Scientist: The target is an SRPBCC family protein from an Actinomycetes bacterium.

Target sequence: MLEGERTVTIPAAAADVWAVIGDLAGYPAWHPFFAAVEVVVRDPQGRVSQARCEHPTPAGALRTELRLAYEEHTSLEVTRSAGDMKAMAASFLLHPVGDGTAVTHRIRVDPGMRLGLLLRGPVEERVRERILTGALDGLAAHLRARG

Starting minibinder: SDEELERRERRVLREIAREVNEAPGLTDDDVEALFGLMVRSARRIDELSADDPAAALRAAEELKREILRILRAR

Backbone model:
């Protein structure tokens, strides 16, 4: 099980951060691990509730179907319902701090039996670090460029 | 038996992980190459294992040869 979390403070208002995090269709513009997003289902408020996504790897794209759960301006939870990985969950939690926003990003990925046996030690550690920091750095840079 | 082939496959995968864990001085480029091979090969081995455990084992052995080649080339 690949698990981790990281918190950063972004110098942007929570509403501005939420406008980026809550827009899954826009993720390819800033999130290094999203290459494409195809909206499958929208909820009654018009927000994406299911999507087919492509995720870049050095060996080619991985494909997932994701479900999204929202707590407006507070949290987004994303879970895999189908695709190349066994299980995947990720979240963003937003907390206003002064003029900025603390963003906690969590991941929980079950790579399956075979990848789980392979992904150990220094490779596992570097992959975990890249996933957490890559997403948060991309978010911060995207908000900085807009603001 | 199928159980024996699956046990041998898992042993090969653990050997690969040990080789990588013991390799000194992995660069970010090395890690990217290794991760990509691991993801692609795990997917292929998963697909083979349901109907052809012997082919899955051969794919795991092929992965080991490829990983060792990368580790030696640096």
């Amino acid at each position: 099980m690949l698990e981790g979390e990281r918190t950063v403070t972004i110098p942007a208002a929570a509403a501005d951060v939420w406008a980026v995090i809550g827009d899954l269709a826009g993720y390819p513009a800033w999130h290094p691990f999203f290459a494409a997003v195809e909206v499958v289902v929208r909820d009654p408020q018009g927000r994406v509730s299911q999507a087919r996504c492509e995720h870049p790897t050095p060996a080619g794209a991985l494909r997932t179907e994701l479900r999204l759960a929202y707590e407006e301006h507070t949290s987004l939870e994303v879970t895999r319902s189908a695709g190349d990985m066994k299980a995947m969950a990720a979240s963003f939690l937003l907390h206003p701090v002064g003029d900025g926003t603390a963003v906690t990003h969590r991941i929980r990925v079950d790579p399956g039996m075979r990848l789980g046996l392979l992904l150990r030690g220094p490779v596992e550690e570097r992959v975990r670090e890249r996933i957490l920091t890559g997403a948060l750095d991309g978010l911060a840079a995207h908000l900085r460029a807009r603001g | 038996s199928d159980e024996e082939l699956e046990r041998r496959e898992r042993r090969v995968l653990r050997e690969i992980a040990r080789e990588v864990n013991e390799a000194p001085g992995l660069t970010d480029d090395d890690v990217e190459a290794l991760f990509g091979l691991m993801v692609r090969s795990a997917r292929r081995i998963d697909e083979l294992s349901a109907d052809d455990p012997a082919a899955a084992l051969r794919a795991a052995e092929e992965l080991k040869r490829e990983i060792l080649r990368i580790l030696r080339a640096r």

Colleague: Every structure and outcome here is computed, and none has been confirmed by experiment.

Scientist: The first variant is L26D/G36Y/M38Q. Binder Leu26 makes a backbone hydrogen bond to target Arg126, Gly36 grazes target Pro58 and Ala59, and Met38 rests on target Leu118. Is this favourable for binding?

Colleague: Strongly unfavourable, by prediction. Asp26 has no steady contact, Tyr36 meets target Thr57, and Gln38 stays on Leu118, where a polar amide probably fits poorly. The starting design remains the template, the best so far, on which each variant is built.

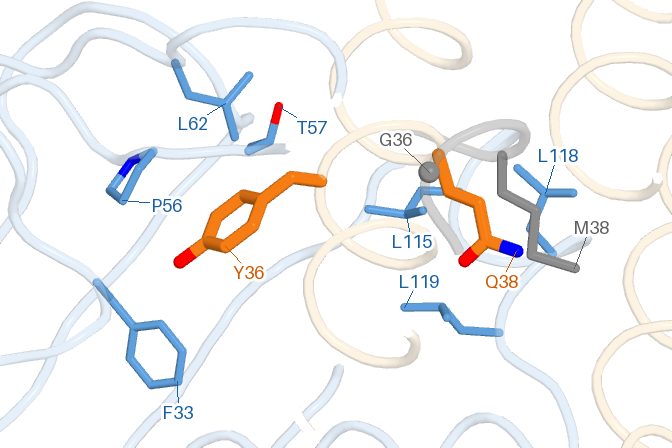
M38Q and G36Y near target Thr57 and Leu118, with old side chains gray, new ones orange and target residues blue. Dashes in these pictures mark polar contacts in a single prediction; the text follows the consensus of the predictions, so the two can differ.

Scientist: Binder Val20 brushes target Pro122 and Val123, and Leu63 touches target Leu118. Does binding go down with V20S/L63M?

Colleague: Yes, predicted binding drops sharply, and no reliable bound arrangement emerges. The replacements might disturb packing between the binder's helices, but there are no contacts to judge from.

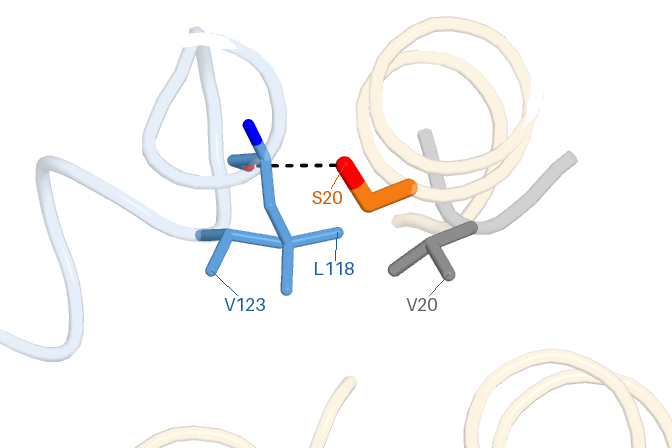
V20S with target Leu118 and Val123.

Scientist: M38L/A42E changes binder Met38, on target Leu118, and Ala42, against target Arg114 and Leu115. Would it bind better or worse than the template?

Colleague: Far worse, as modelled. Leu38 adds contact with Leu115, and Glu42 hydrogen-bonds to that residue's backbone, but binder Arg10 and Leu13 lose target Leu117. Fitting a carboxylate beside the target's leucines may cost more than the new contacts return.

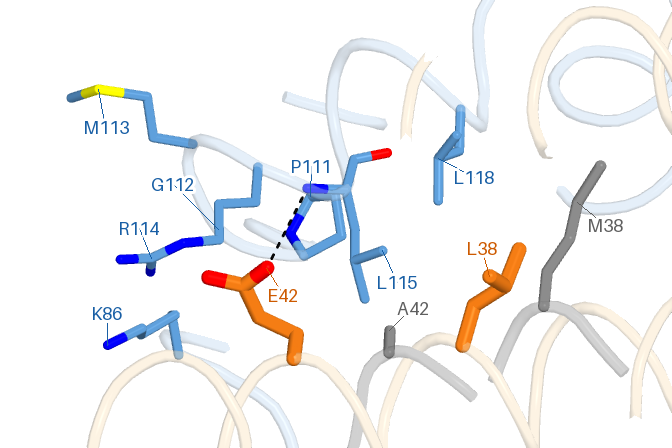
A42E and M38L near target Arg114, Leu115 and Leu118.

Scientist: In the binder's second helix, Val31 touches target Arg126, while Glu32 lies against target Pro58 and forms a salt bridge with Arg130. Does V31I/E32D give better affinity?

Colleague: Yes, better predicted affinity, so this becomes the template. Asp32 keeps the salt bridge, and Ile31 reaches target Val123, as binder Phe35 and Met38 now do. Closer hydrophobic packing plausibly helps, though neither replacement can be credited alone.

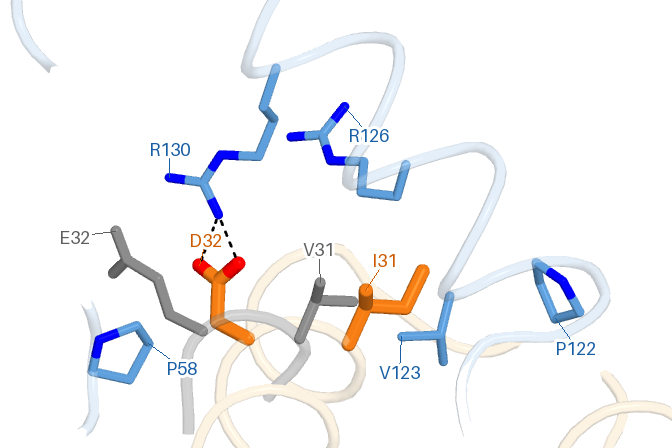
V31I and E32D with target Val123, Arg126 and Arg130.

Scientist: Would R10Y/D28L/R40K help or hurt? Binder Arg10 lies on target Met113 and Leu117, Asp28 pairs with target Arg126, and Arg40 touches target Ala59.

Colleague: Neither, really, in the prediction, so the template stays. Tyr10 keeps its neighbours and adds target Arg114, Lys40 stays on Ala59, and Leu28 touches Arg126 without a salt bridge. That bridge may be dispensable, or offset by a new one between binder Glu6 and Arg114.

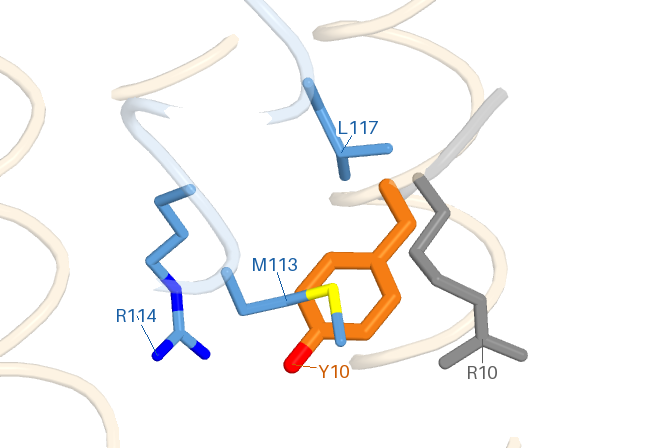
R10Y beside target Met113, Arg114 and Leu117.

Scientist: Binder Arg14 contacts target Leu117, and Ile45 contacts target Arg114. Does R14F/I45Y make a better or a worse binder?

Colleague: A much worse one is predicted. Both rings keep those partners, but the binder shifts and its Arg10 leaves target Met113 and Leu117. The aromatic bulk may be hard to accommodate.

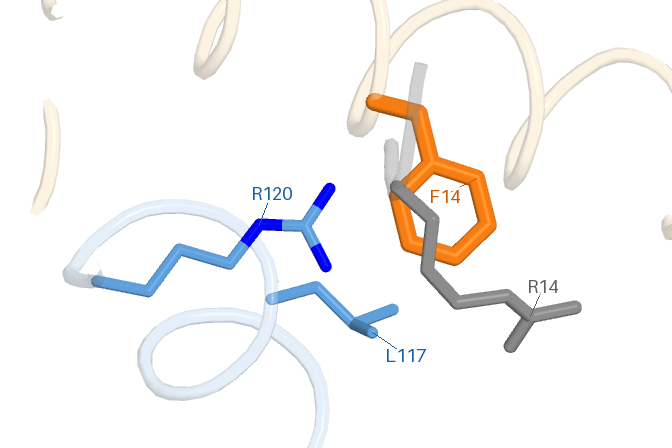
R14F near target Leu117 and Arg120.

Scientist: Is E9R/I31V/I45T favourable or unfavourable? Binder Glu9 forms a salt bridge with target Arg114, Ile45 leans on that arginine, and Ile31 touches target Val123 and Arg126.

Colleague: Very unfavourable, as computed, with no dependable placement of the binder. Val31 was tolerated in the starting design, so the likelier causes are Arg9 repelling Arg114 and Thr45 offering it less nonpolar surface.

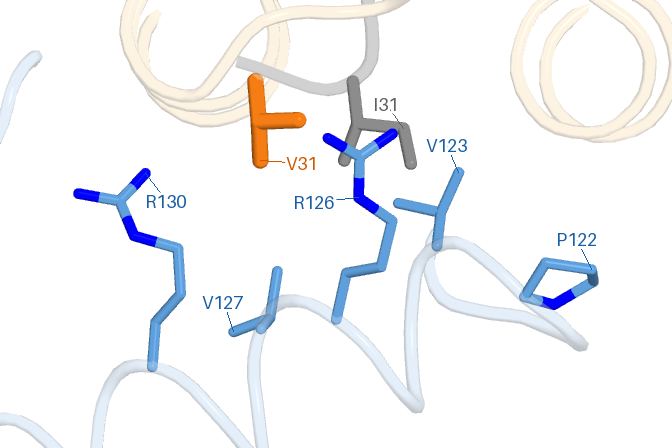
I31V with target Pro122, Val123 and Arg126.

Scientist: Binder Leu13 sits among target Arg114, Leu117 and Leu118, and Met38 spans target Leu118 and Val123. Does binding fall after L13A/M38R?

Colleague: Yes, it is predicted to fall steeply. The binder moves, leaving Ala13 on target Leu115 and Arg38 hydrogen-bonded to the backbone of target Gly112. Shrinking one hydrophobic side chain and charging another probably spoils the fit around Leu118.

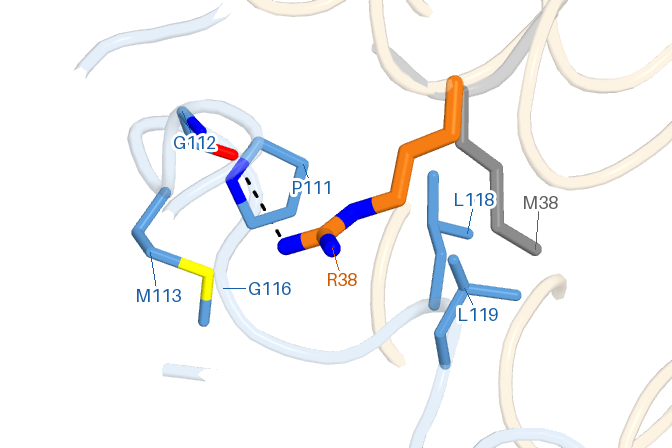
M38R near target Gly112 and Leu118, with the old binder laid onto the new pose.

Scientist: E9Y/L13D/D32E replaces that same leucine, plus binder Glu9 and Asp32, which pair with target Arg114 and Arg130 respectively. Better or worse than the template?

Colleague: Far worse in the prediction. Glu32 keeps its salt bridge, Tyr9 merely rests on Arg114, and the binder shifts, with Asp13 against target Leu115 and Leu117. Stripping water from a charge among leucines is likely costly.

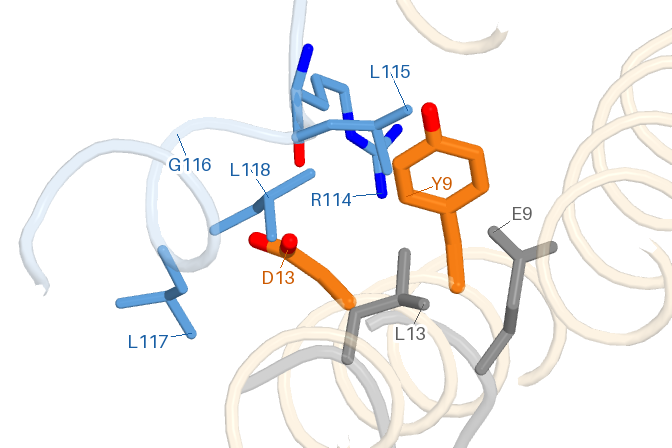
L13D and E9Y near target Arg114, Leu115 and Leu117.

Scientist: Binder Ile16 touches target Leu118, and Arg43 hydrogen-bonds to the backbone of target Ala59. Does I16T/R43H improve affinity?

Colleague: No, predicted affinity is about equal, and the template stays. Thr16 still meets Leu118, and His43 touches target Asp84 in a shifted pose. Binder Asn21 gains hydrogen bonds to the target backbone, perhaps compensating for packing lost by binder Phe35 and Met38.

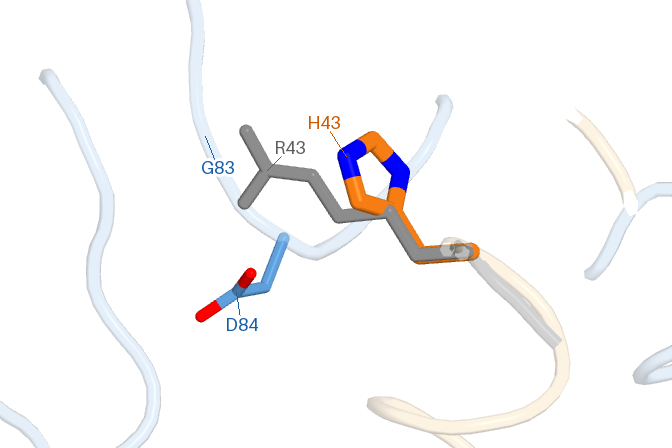
R43H by target Gly83 and Asp84, with the old binder laid onto the new pose.

Scientist: Binder Glu9 pairs with target Arg114, Ala17 contacts target Leu118 and Arg120, and Leu26 skims target Pro122. Would E9D/A17I/L26E help or hurt?

Colleague: It is expected to hurt badly, although Asp9 keeps its salt bridge and Glu26 gains one with target Arg126. Ile17 reaches target Val123 while binder Ile31, Phe35 and Met38 lose it, suggesting that the larger residue crowds out the second helix.

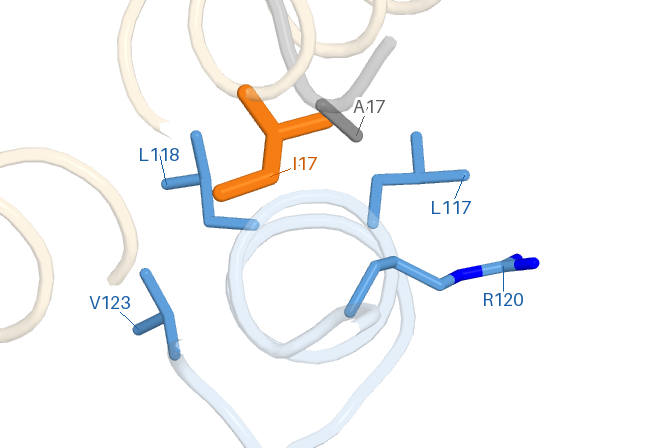
A17I with target Leu118, Arg120 and Val123.

Scientist: Does N21L/A42V/D46N make a better or worse binder? Binder Asn21 grazes target Gly121 and Pro122, Ala42 touches target Arg114 and Leu115, and Asp46 forms a salt bridge with Arg114.

Colleague: A better one, as modelled, and it becomes the template. Leu21 remains peripheral, Val42 keeps the same partners, and Asn46 hydrogen-bonds to Arg114. Valine may fill its space more fully, but some contacts elsewhere disappear, so the structure offers no clear explanation.

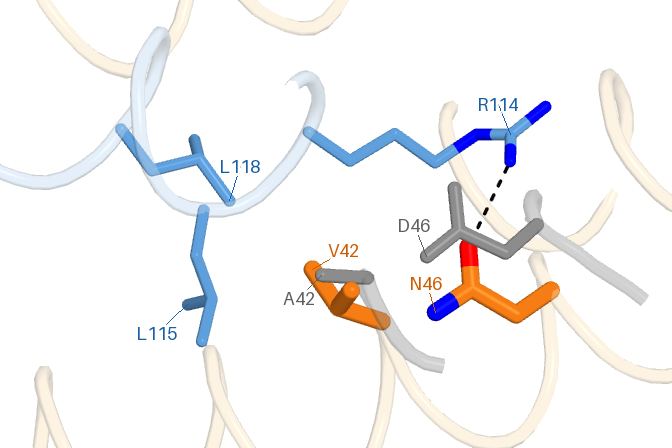
A42V and D46N with target Arg114, Leu115 and Leu118.

Scientist: Binder Asp32 now pairs with target Arg126 and Arg130, and Arg40 lies on target Pro58 and Ala59. Is D32W/R40W favourable?

Colleague: It looks neutral in the prediction and is not kept. The binder shifts, with Trp32 against target Phe33, Pro58, Arg130 and Ile131, and Trp40 along target Ala59 to Ala61. New packing may roughly repay the lost salt bridges.

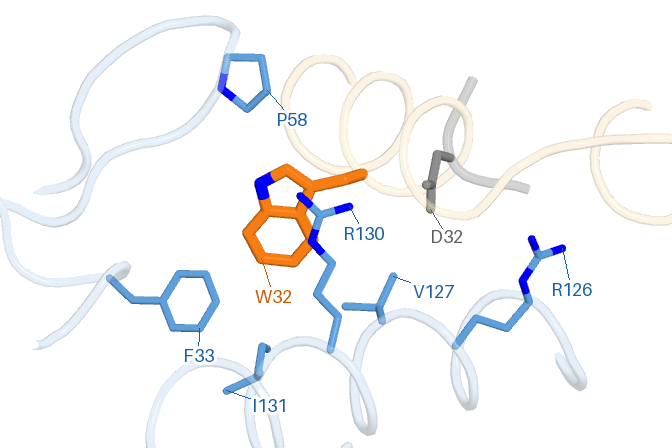
D32W among target Phe33, Pro58, Arg130 and Ile131.

Scientist: Does binding go down with L13R/R40Q/V42T? Binder Leu13 touches target Arg114, Leu117 and Leu118, Arg40 meets target Pro58 and Ala59, and Val42 meets target Arg114 and Leu115.

Colleague: Yes, predicted binding goes far down. In an altered pose, Arg13 lies close to Arg114, Gln40 hydrogen-bonds to the backbone of target Ala61, and Thr42 moves to target Gly112. Charge repulsion and lost leucine packing probably both contribute.

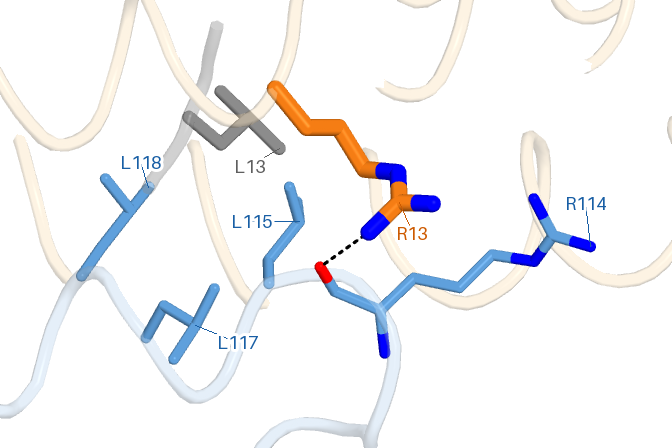
L13R near target Arg114, Leu115 and Leu118.

Scientist: R10S/L13V/R40V changes binder Leu13 and Arg40 again, along with Arg10, which lies on target Met113 and Leu117. Would it bind better or worse?

Colleague: Worse than the template, by prediction. Ser10 makes no lasting contact, Val13 keeps the target's leucines but misses Arg114, and Val40 touches target Ala59 and Gly60. The shorter side chains seem to cover the target helix less well.

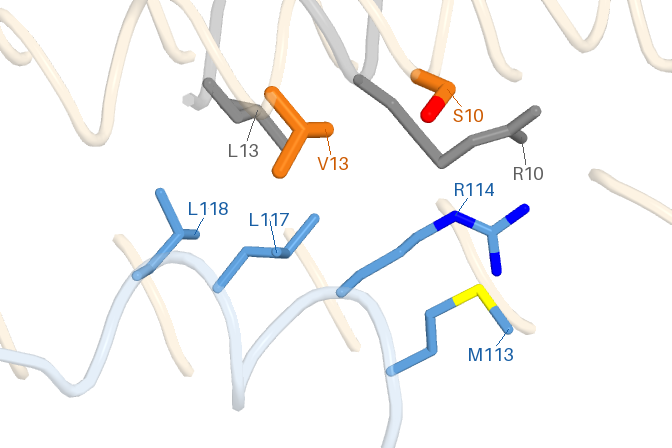
L13V and R10S with target Met113, Arg114, Leu117 and Leu118.

Scientist: Binder Met38 contacts target Leu118 and Val123, while Ile67, in the binder's third helix, has no regular target partner. Does M38Q/I67V give better affinity?

Colleague: No, poorer predicted affinity. Gln38 keeps Leu118 but loses Val123, and Val67 stays off the target. This again suggests that position 38 prefers a nonpolar side chain, although Val67 could affect the binder's own packing.

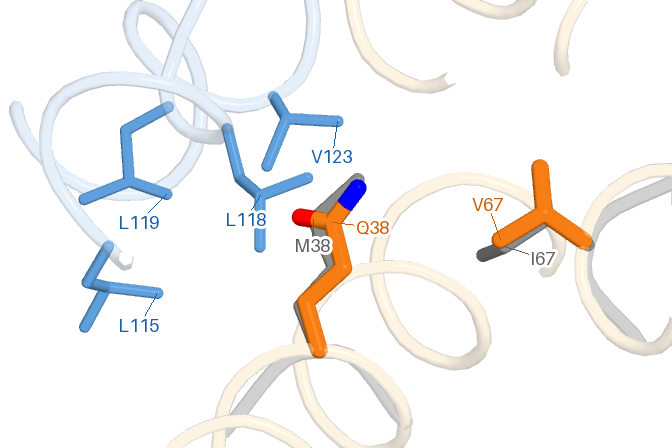
M38Q and I67V with target Leu118 and Val123.

Scientist: Would L13F/D28S/D32E help or hurt? Binder Leu13 touches target Arg114, Leu117 and Leu118, Asp28 pairs with target Arg126, and Asp32 with both Arg126 and Arg130.

Colleague: It is predicted to hurt. Phe13 keeps the same neighbours, but Ser28 disengages and Glu32 pairs only with Arg126. Weaker charge pairing could be responsible, as could the ring's bulk.

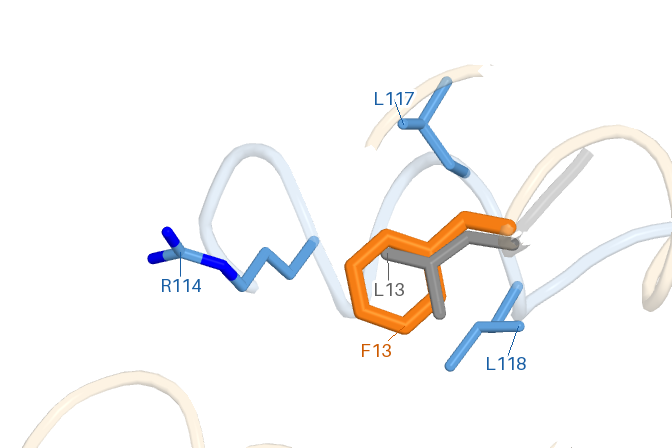
L13F with target Arg114, Leu117 and Leu118.

Scientist: L13F/V20M/N46E alters that leucine too, plus binder Val20, which brushes target Val123, and Asn46, hydrogen-bonded to target Arg114. A better or a worse binder?

Colleague: A worse one, as computed. Phe13 again keeps its neighbours, Met20 reaches target Leu118, and Glu46 touches Arg114 without the hydrogen bond. Binder Phe35 and Met38 lose Val123, so added bulk on the first helix may hold the second away.

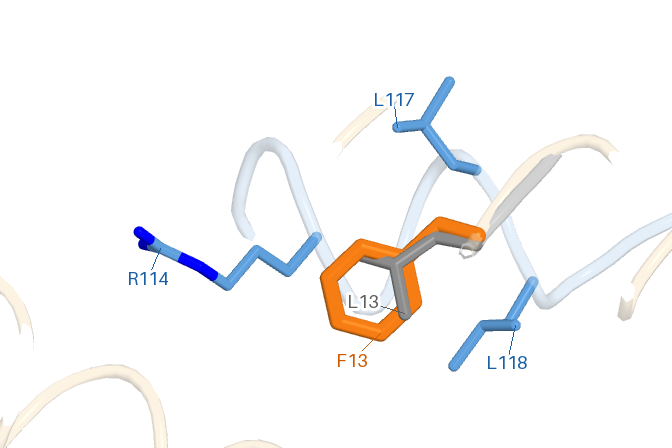
L13F beside target Arg114, Leu117 and Leu118.

Scientist: Binder Asp32 pairs with target Arg126 and Arg130, while Ile45 rests on target Arg114 and Ser49 just reaches it. Is D32Q/I45D/S49Y favourable or unfavourable?

Colleague: Strongly unfavourable in the prediction, which cannot place the binder with confidence. Since tryptophan was tolerated at position 32 without salt bridges, losing the hydrophobic Ile45 is a plausible cause, though no contacts confirm it.

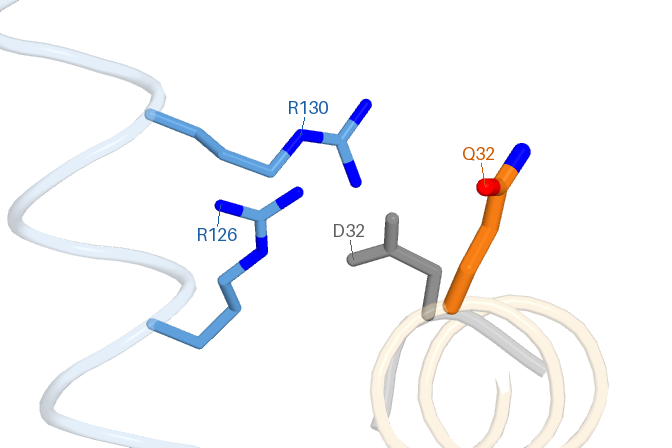
D32Q with target Arg126 and Arg130, the variant laid onto the earlier design's pose.

Scientist: Which design is best overall?

Colleague: The one carrying V31I/E32D and N21L/A42V/D46N. It has a confidently modelled interface and is predicted to bind far better than the start.

Final sequence: SDEELERRERRVLREIAREVLEAPGLTDDDIDALFGLMVRSVRRINELSADDPAAALRAAEELKREILRILRAR

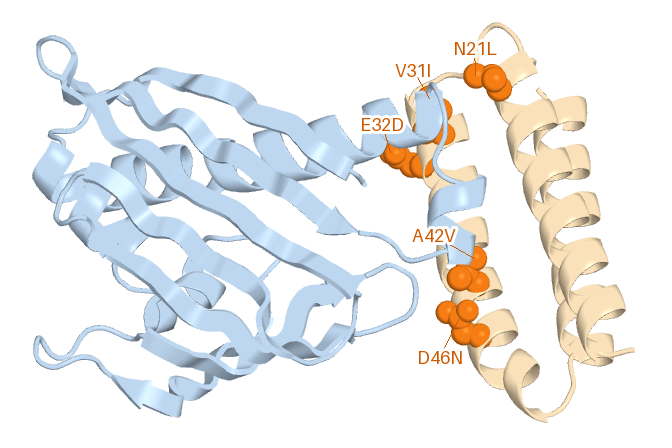
The final complex, with the target pale blue, the binder pale orange and side chains that differ from the start as orange spheres.

Scientist: What does this target want from a binder?

Colleague: The predictions favour closely fitting hydrophobic side chains over target Leu115, Leu117, Leu118 and Val123, supplied by binder Leu13, Ile31, Phe35, Met38 and Val42. Around that patch, the target's arginines suit acidic or hydrogen-bonding partners: binder Glu9 and Asn46 for Arg114, with Ile45 lying against it, and binder Asp28 and Asp32 towards Arg126 and Arg130. Binder positions 16, 28, 32, 40 and 43 appear to tolerate some change when other contacts compensate.

Because replacements came in groups, individual preferences remain inferences. Still, the predictions favour keeping leucine at 13 and isoleucine at 45, and avoiding charge at 13, 38 or 42, a positive residue at 9 facing target Arg114, and extra bulk at 17 or 20 that may draw the second helix off target Val123.